# Interface variants of a minibinder against a *Photinus pyralis* DUF4806 protein

The target is a DUF4806 domain-containing protein from *Photinus pyralis*.

Target sequence: MLTAIKLDLDELKLKNGKTNQPDQVSIPEFPLQSVEDLETFERNLQTDEEFKVKVIKYFKYVGGTSLRDITTRCLKKSFTNSLCEKCSWKGWRNNNYKVEDLILIKCLYDAISSVFQCTEKEFEIMVRDYLRHGKQRREREEKNKSKNDVV

Starting binder sequence: SAVEEARDAYMAAFEFLDDYEDYLFLQKESPSYYIFDPEDEDAGYLTEFYDKLASYTEEEVVANYESALSDYEAALAA

Backbone model:
Amino acid sequence: MLTAIKLDLDELKLKNGKTNQPDQVSIPEFPLQSVEDLETFERNLQTDEEFKVKVIKYFKYVGGTSLRDITTRCLKKSFTNSLCEKCSWKGWRNNNYKVEDLILIKCLYDAISSVFQCTEKEFEIMVRDYLRHGKQRREREEKNKSKNDVV
Amino acid sequence: SAVEEARDAYMAAFEFLDDYEDYLFLQKESPSYYIFDPEDEDAGYLTEFYDKLASYTEEEVVANYESALSDYEAALAA
């Protein structure tokens, strides 16, 4: 008798609960605005395993229709174009912030590779391509904003 | 300075070689990588970037890197 009541309650929750979208699947810190914000985010990932799980779950929720689509959508959600300009995979030159060893980047890889077949090298190339064009995206947005303001 | 200019040229040549190696990896292991969604705001930038890489031979890229490294080493020794 209790099992039947519980099943009816769960079914009612499903009917009504479909309008309760997973608002709880959100990361208020995103998009990260600066290297300082990224470093603070990294420290939280290091010290809070529940938060790390939440971030991976969030990236899976963002989703996408292909390996590139999910990767770029997740990066767009998590990094501003201004932050992309200040980052690179290796951090080789121009005081760029190195991202290859970040827990955030590992979380992104874990989420993406659970959905699409993806080698670590292919993932690296996609992240490098996204970061590489952050300046161009920011400049285009600023140009479009100025054009719209004139109009 | 001459040293700073040679260092910058070396670093640019190193990064281009690194990017070219990734391009070769993609040709071999992921040839469909270059099919960009036309609605992707980076599609034009990516096409231009990879078209530039494709315009070089591996021999040219390696030679440019070796020349830039040699110039940097010479500038450091001066």

All structures and binding changes described here are computational predictions, not experimental observations.

## Contacts from the two binder helices

The starting design serves as the template until a variant improves on it. In D42I+Y45W, both edits fall in binder helix 2, where Asp42 forms a salt bridge with target Arg137, and Tyr45 rests against target His133 and Gln136 while hydrogen-bonding to Arg140. Predicted affinity decreases sharply, and no reliable binding geometry emerges. Removing two polar partners of the target's arginines is a plausible cause.

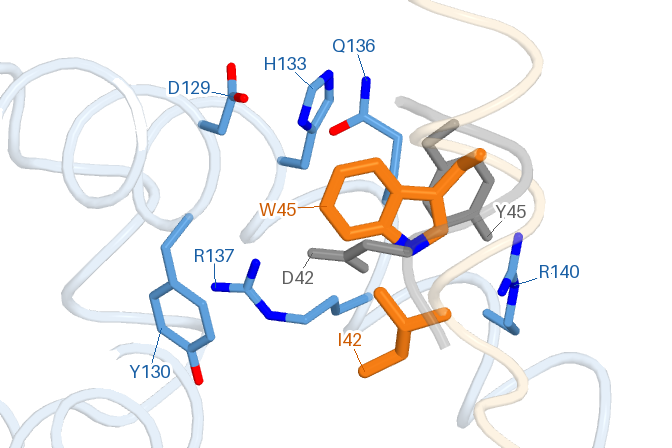
D42I+Y45W near target His133, Gln136, Arg137 and Arg140, with old side chains in gray, new ones in orange and target residues in blue. Throughout, dashed lines are the polar contacts of just the one model drawn; the text counts only contacts that most of the models share.

D19W+Y45H alters binder Tyr45 together with Asp19, a helix 1 residue that pairs with target Arg128 and Arg132. The variant is predicted to destabilize the complex severely. Its placement is uncertain, but tryptophan cannot balance two positive charges as a carboxylate can, which may contribute.

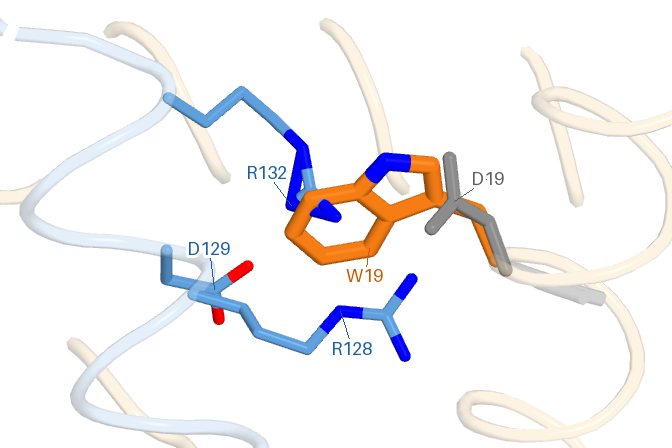
D19W beside target Arg128, Asp129 and Arg132.

F14T+Y50K replaces binder Phe14, which lies against target Trp92, and binder Tyr50, which touches and hydrogen-bonds to target Asp129. Binding is predicted to weaken greatly. Neither new residue keeps a steady contact, and binder Asp18 loses its salt bridge to target Arg128, although binder Asp40 gains one to target Arg68. Threonine may be too short to reach the tryptophan, and lysine's complementary charge does not appear to substitute for the tyrosine ring.

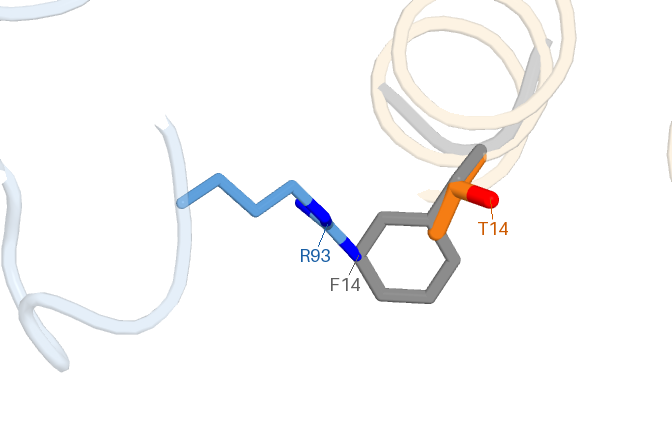
F14T shown with target Arg93.

D22L+E41W changes two binder acids. Asp22 in helix 1 bridges target Lys121 and Arg128, touches Ile125 and lies near the like-charged Glu124; Glu41 in the loop pairs with target Lys76 and leans on Arg137. Predicted affinity falls steeply, and the binder cannot be placed with confidence. The loss of charge pairing at two separate sites may be responsible.

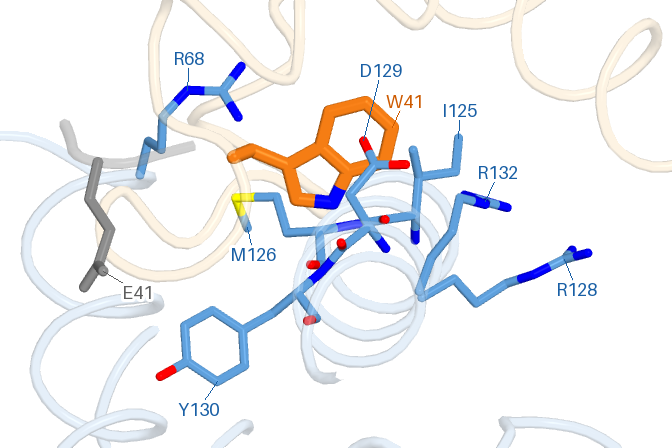
E41W with target residues including Arg68, Asp129, Tyr130 and Arg132.

D22W+Y45R edits binder Asp22, the partner of target Lys121 and Arg128, and binder Tyr45, the partner of target Arg140. The pair is predicted to weaken binding substantially, leaving no dependable structure. Tryptophan could crowd the helix 1 contact, while arginine would bring positive charge to an already basic patch.

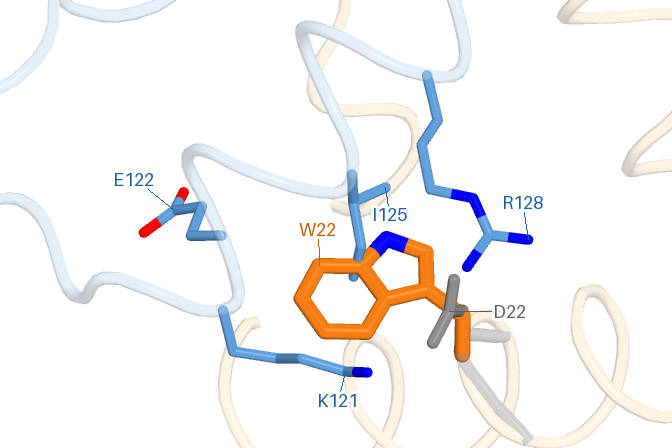
D22W among target Lys121, Glu122, Ile125 and Arg128.

## The binder loop and its flanking helices

Y33K+F36E replaces two aromatic residues of the binder loop that both lie against target Arg68. Tyr33 also makes a backbone hydrogen bond with that arginine, touches target Ile125 and Met126, and hydrogen-bonds to Asp129. A large decrease in affinity is predicted. The new contacts are unresolved, but charged side chains are probably poor substitutes for rings that cover nonpolar surface.

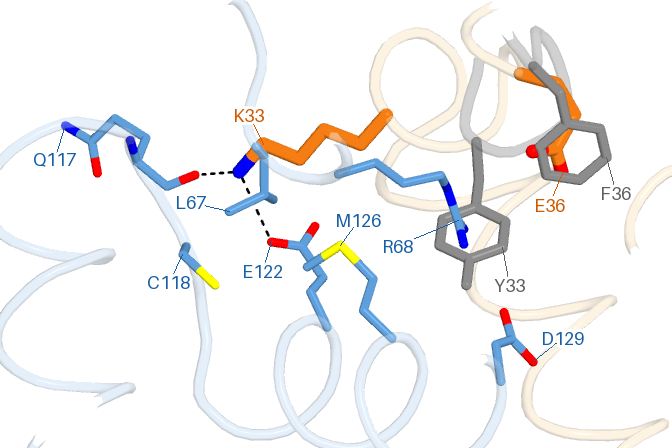
Y33K+F36E near target Leu67, Arg68, Glu122, Met126 and Asp129.

In M11Y+Y45D, the binder residues replaced are Met11, which touches target Trp92 from helix 1, and Tyr45, which hydrogen-bonds to target Arg140. Predicted affinity is essentially unchanged, so the template is retained. Tyr11 contacts target Arg93 instead, while Asp45 stays against target His133 and Gln136 and, along with binder Asp42, gains a salt bridge to target Arg140. The edits may each be neutral or may offset one another.

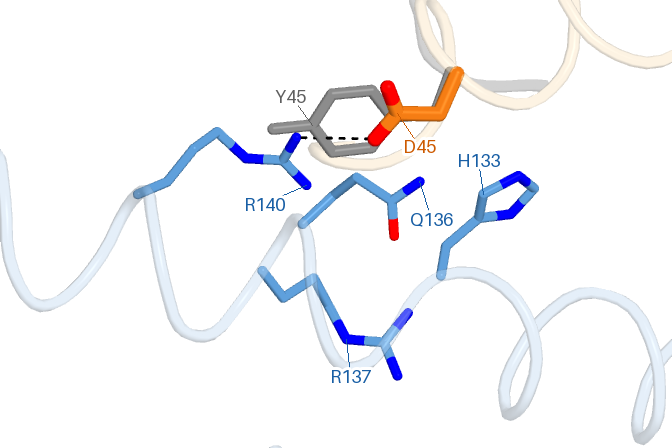
Y45D facing target His133, Gln136, Arg137 and Arg140.

L26P+L46F changes one leucine in each binder helix: Leu26 contacts target Ile125, and Leu46 contacts target Asp129 and His133. The variant is predicted to destabilize the complex greatly and yields no trustworthy arrangement. Proline lacks the backbone amide hydrogen used in helical bonding and may distort helix 1, while phenylalanine may be too bulky for its site.

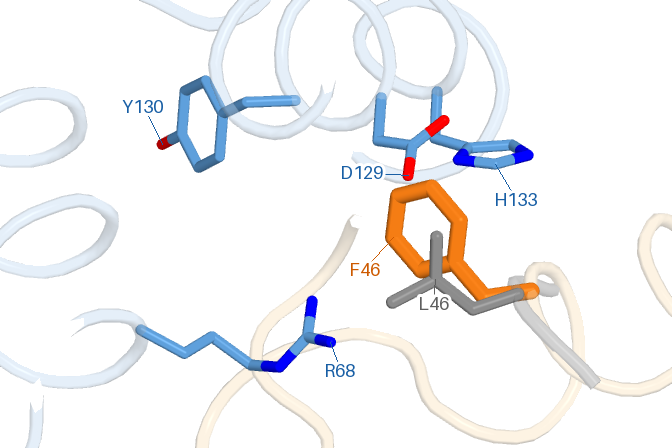
L46F near target Arg68, Asp129, Tyr130 and His133.

F25L+D40E alters binder Phe25, which covers target Lys121 and Ile125, and binder Asp40, a loop residue that only grazes target Arg68. Predicted affinity decreases. Leu25 keeps both neighbors and Glu40 forms a salt bridge with Arg68, but the binder shifts: its Met11 and Phe14 leave target Trp92, and its Asp19 loses the bridge to target Arg128. The new ion pair seems not to compensate for these helix 1 losses.

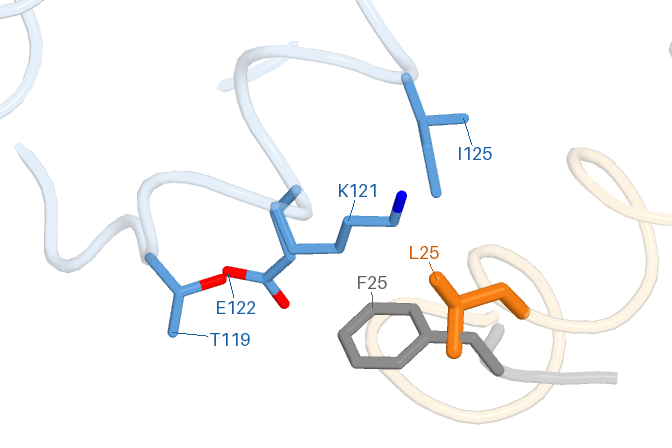
F25L beside target Thr119, Lys121, Glu122 and Ile125.

F14L+Y45D combines an edit at binder Phe14, the neighbor of target Trp92, with replacement of binder Tyr45, next to target His133, Gln136 and Arg140. The variant is predicted to strengthen binding and becomes the template. Leu14 maintains the tryptophan contact, binder Ala12 now touches target Arg93, and binder Asp42 and Asp45 both pair with target Arg140, though binder Asp18 comes near the like-charged target Glu124. Better charge matching on helix 2 may help, but Y45D gave no net gain alongside M11Y, so the accompanying edit appears to matter.

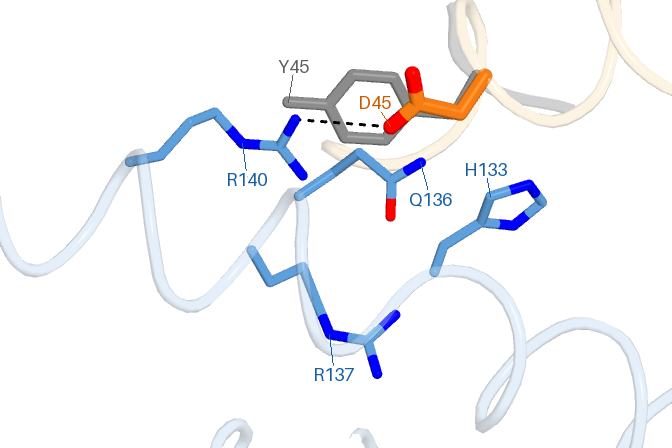
Y45D with target His133, Gln136, Arg137 and Arg140.

On this template, D22I+Y33T replaces binder Asp22, which bridges target Lys121 and Arg128, and binder Tyr33, which spans target Arg68, Ile125, Met126 and Asp129. Predicted affinity drops sharply. Ile22 lies against target Ile125, Arg128 and Asp129, whereas Thr33 reaches only Arg68. The binder moves, and its Glu15 loses a salt bridge to target Arg93 as its Glu21 gains one to target Lys121. Reduced loop packing and a nonpolar residue among charged neighbors could both contribute.

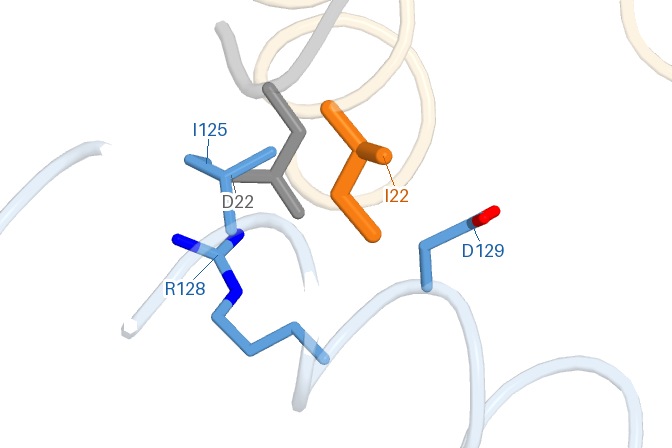
D22I next to target Ile125, Arg128 and Asp129.

Y33H+E41M edits the same binder tyrosine along with Glu41, which pairs with target Lys76, touches Arg137 and in this template makes a backbone hydrogen bond with Arg140. Strong destabilization of the complex is predicted, with no well-defined binding mode. Histidine may be too polar for the surface around target Met126, and methionine cannot form the lysine salt bridge.

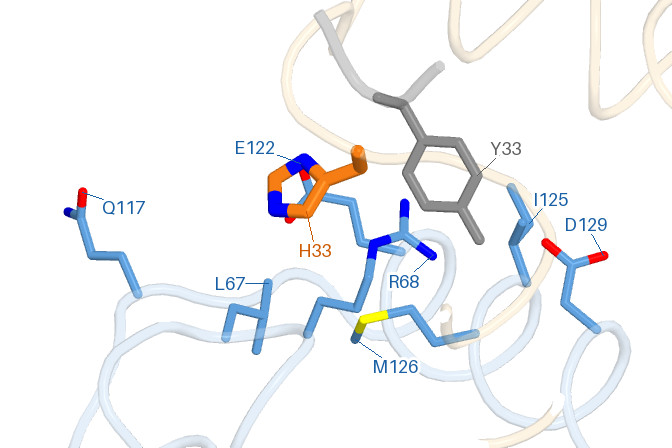
Y33H near target Arg68, Glu122, Ile125, Met126 and Asp129.

L26S+E41W replaces binder Leu26, which sits on target Ile125, and binder Glu41, the partner of target Lys76. These edits are predicted to weaken binding greatly. New contacts cannot be assigned reliably, but the loss of both a hydrophobic contact and an ion pair is a reasonable explanation.

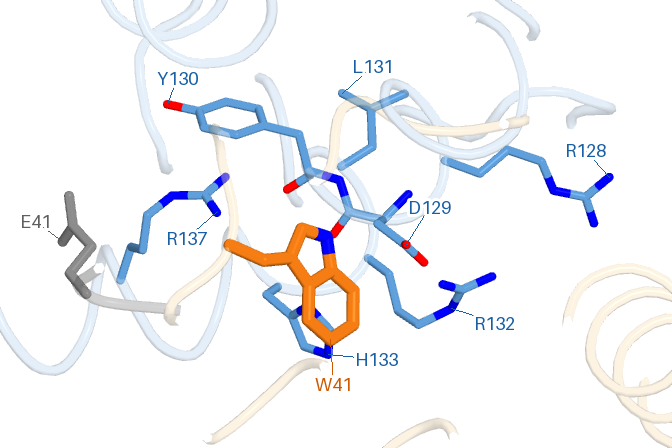
E41W with target residues including Tyr130, Arg132, His133 and Arg137.

## Target Trp92 and the basic surface

L14V+F36Q changes binder Leu14, against target Trp92, and binder Phe36, against target Arg68. The variant is predicted to destabilize the complex. Val14 still touches the tryptophan and Gln36 hydrogen-bonds to the arginine, but binder Asp18 loses its contacts with target Trp92 and Arg128. An exposed hydrogen bond may be worth less than aromatic packing on arginine, and valine generally suits a helix less well than leucine.

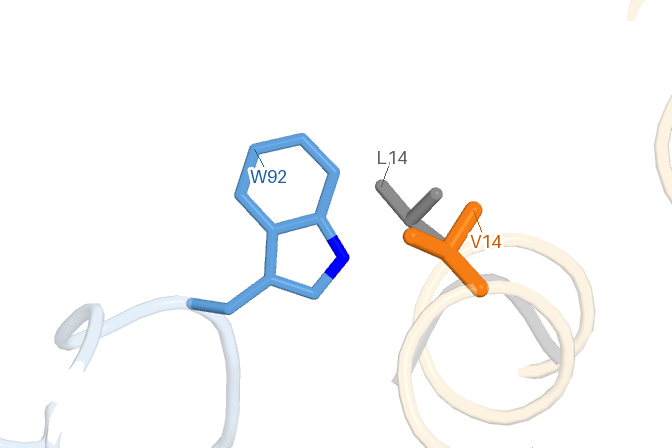
L14V beside target Trp92.

F25Y+D42F alters binder Phe25, which contacts target Lys121 and Ile125, and binder Asp42, which bridges target Arg137 and Arg140. A decrease in affinity is predicted. Tyr25 retains only Lys121, while Phe42 rests against target Thr72, Tyr130 and Arg137. The added packing probably fails to repay the lost salt bridges and isoleucine contact.

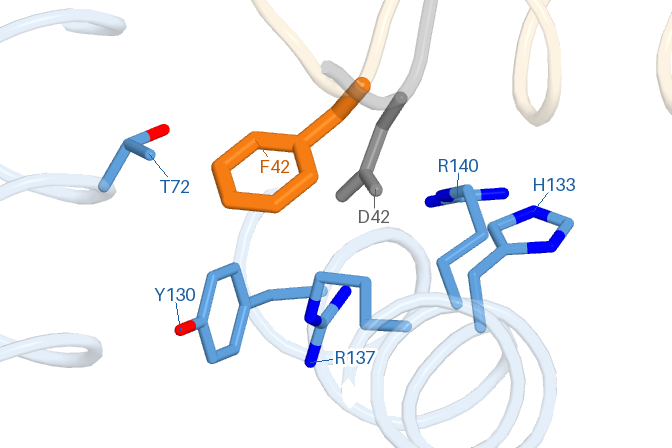
D42F among target Thr72, Tyr130, His133, Arg137 and Arg140.

E41D+D45S shortens binder Glu41, which reaches target Lys76 and Arg137, and neutralizes binder Asp45, which pairs with target Arg140. Binding is predicted to weaken. Asp41 keeps only the backbone hydrogen bond with Arg140, and Ser45 touches target His133 and hydrogen-bonds to Gln136. Both positions lose their salt bridges, suggesting that reach matters here as well as charge.

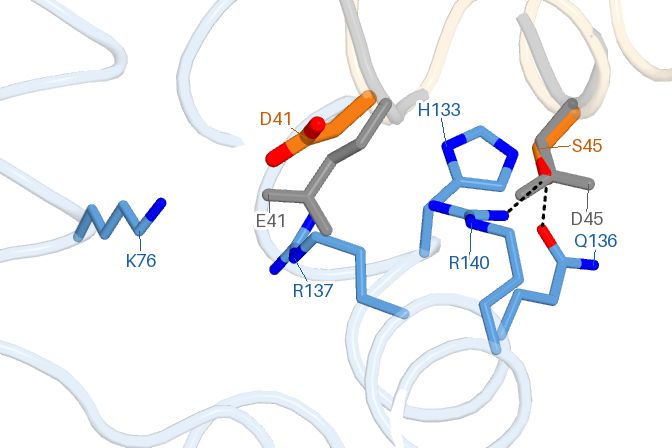
E41D+D45S near target Lys76, His133, Gln136, Arg137 and Arg140.

D22N+Y33L replaces binder Asp22, which pairs with target Lys121 and Arg128 close to Glu124, and binder Tyr33, which contacts target Arg68, Ile125, Met126 and Asp129. Predicted affinity increases, and both edits are carried into the template. Asn22 hydrogen-bonds to target Lys121 and still touches Ile125; Leu33 preserves the backbone bond with target Arg68 and lies against Glu122 and Met126. Asparagine may relieve repulsion from Glu124 while staying polar, and leucine may supply enough nonpolar surface without a ring. Their contributions cannot be separated.

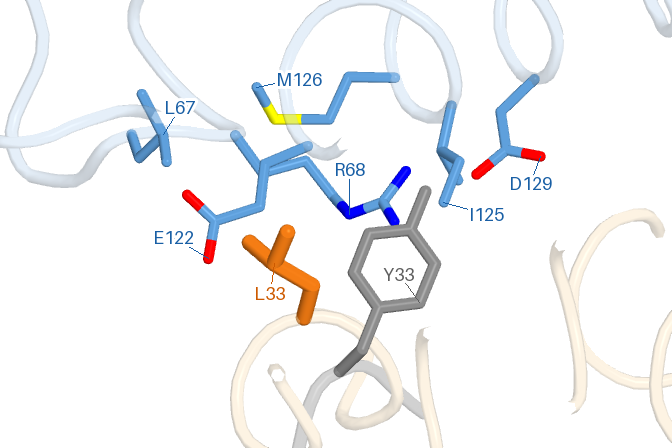
Y33L near target Leu67, Arg68, Glu122, Ile125, Met126 and Asp129.

D18S+Y34L edits binder Asp18, which touches target Trp92 and pairs with Arg128 near Glu124, and binder Tyr34, a loop residue with no persistent target contact. The variant is predicted to stabilize the complex and becomes the template. Ser18 stays against Trp92 and hydrogen-bonds to Arg128, and binder Glu15 gains contact with the same tryptophan. Reduced repulsion from target Glu124 is again plausible. Binder Leu34 also lacks a steady partner, so contacts do not explain any part it plays.

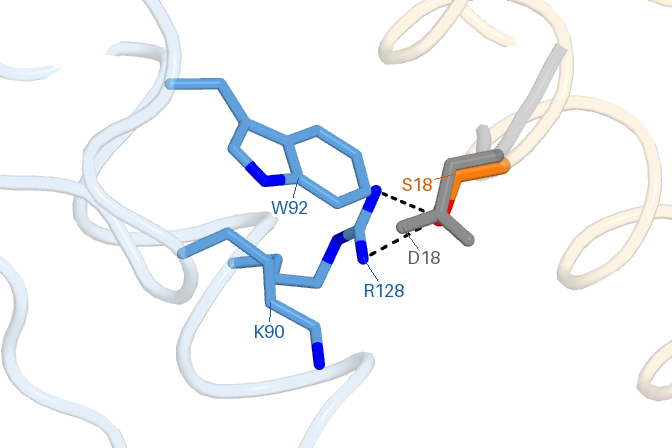
D18S beside target Lys90, Trp92 and Arg128.

## The interface as a whole

The best design is F14L+D18S+D22N+Y33L+Y34L+Y45D. Its interface is modelled with confidence, and its predicted affinity is much higher than that of the starting design.

Best binder sequence: SAVEEARDAYMAALEFLSDYENYLFLQKESPSLLIFDPEDEDAGDLTEFYDKLASYTEEEVVANYESALSDYEAALAA

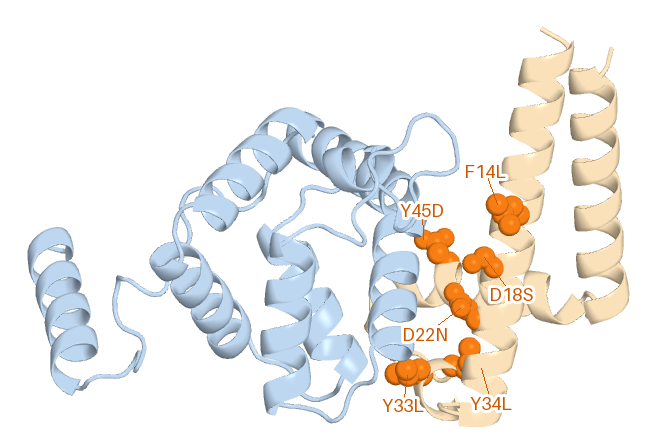
The whole complex, with the target in pale blue, the binder in pale orange and side chains that differ from the start as orange spheres.

Because every variant carries two edits, preferences at single positions remain inferences. The predictions favor binder acids opposite most of the target's basic residues: Glu15 for Arg93, Asp19 for Arg128 and Arg132, Glu41 for Lys76, Asp42 for Arg137 and Arg140, and Asp45 for Arg140. The exception lies near target Glu124, where small, neutral hydrogen-bonding residues, binder Ser18 and Asn22, are preferred.

The favored binder also supplies hydrophobic contacts: Met11 and Leu14 on target Trp92, Phe25 and Leu26 on target Ile125, Leu33 beside target Glu122, and Phe36 on target Arg68. Binder Leu46, Phe49 and Tyr50 together cover target Asp129, Arg132 and His133.

The predictions disfavor nonpolar replacements at binder positions 19, 22, 41 and 42, a shorter acid at 41, positive charge at 45 or 50, proline at 26, and polar replacements at 14, 26, 33 and 36. Overall, they favor a binder that keeps its hydrophobic contacts and places negative charge where it can reach a target lysine or arginine without crowding a target acid.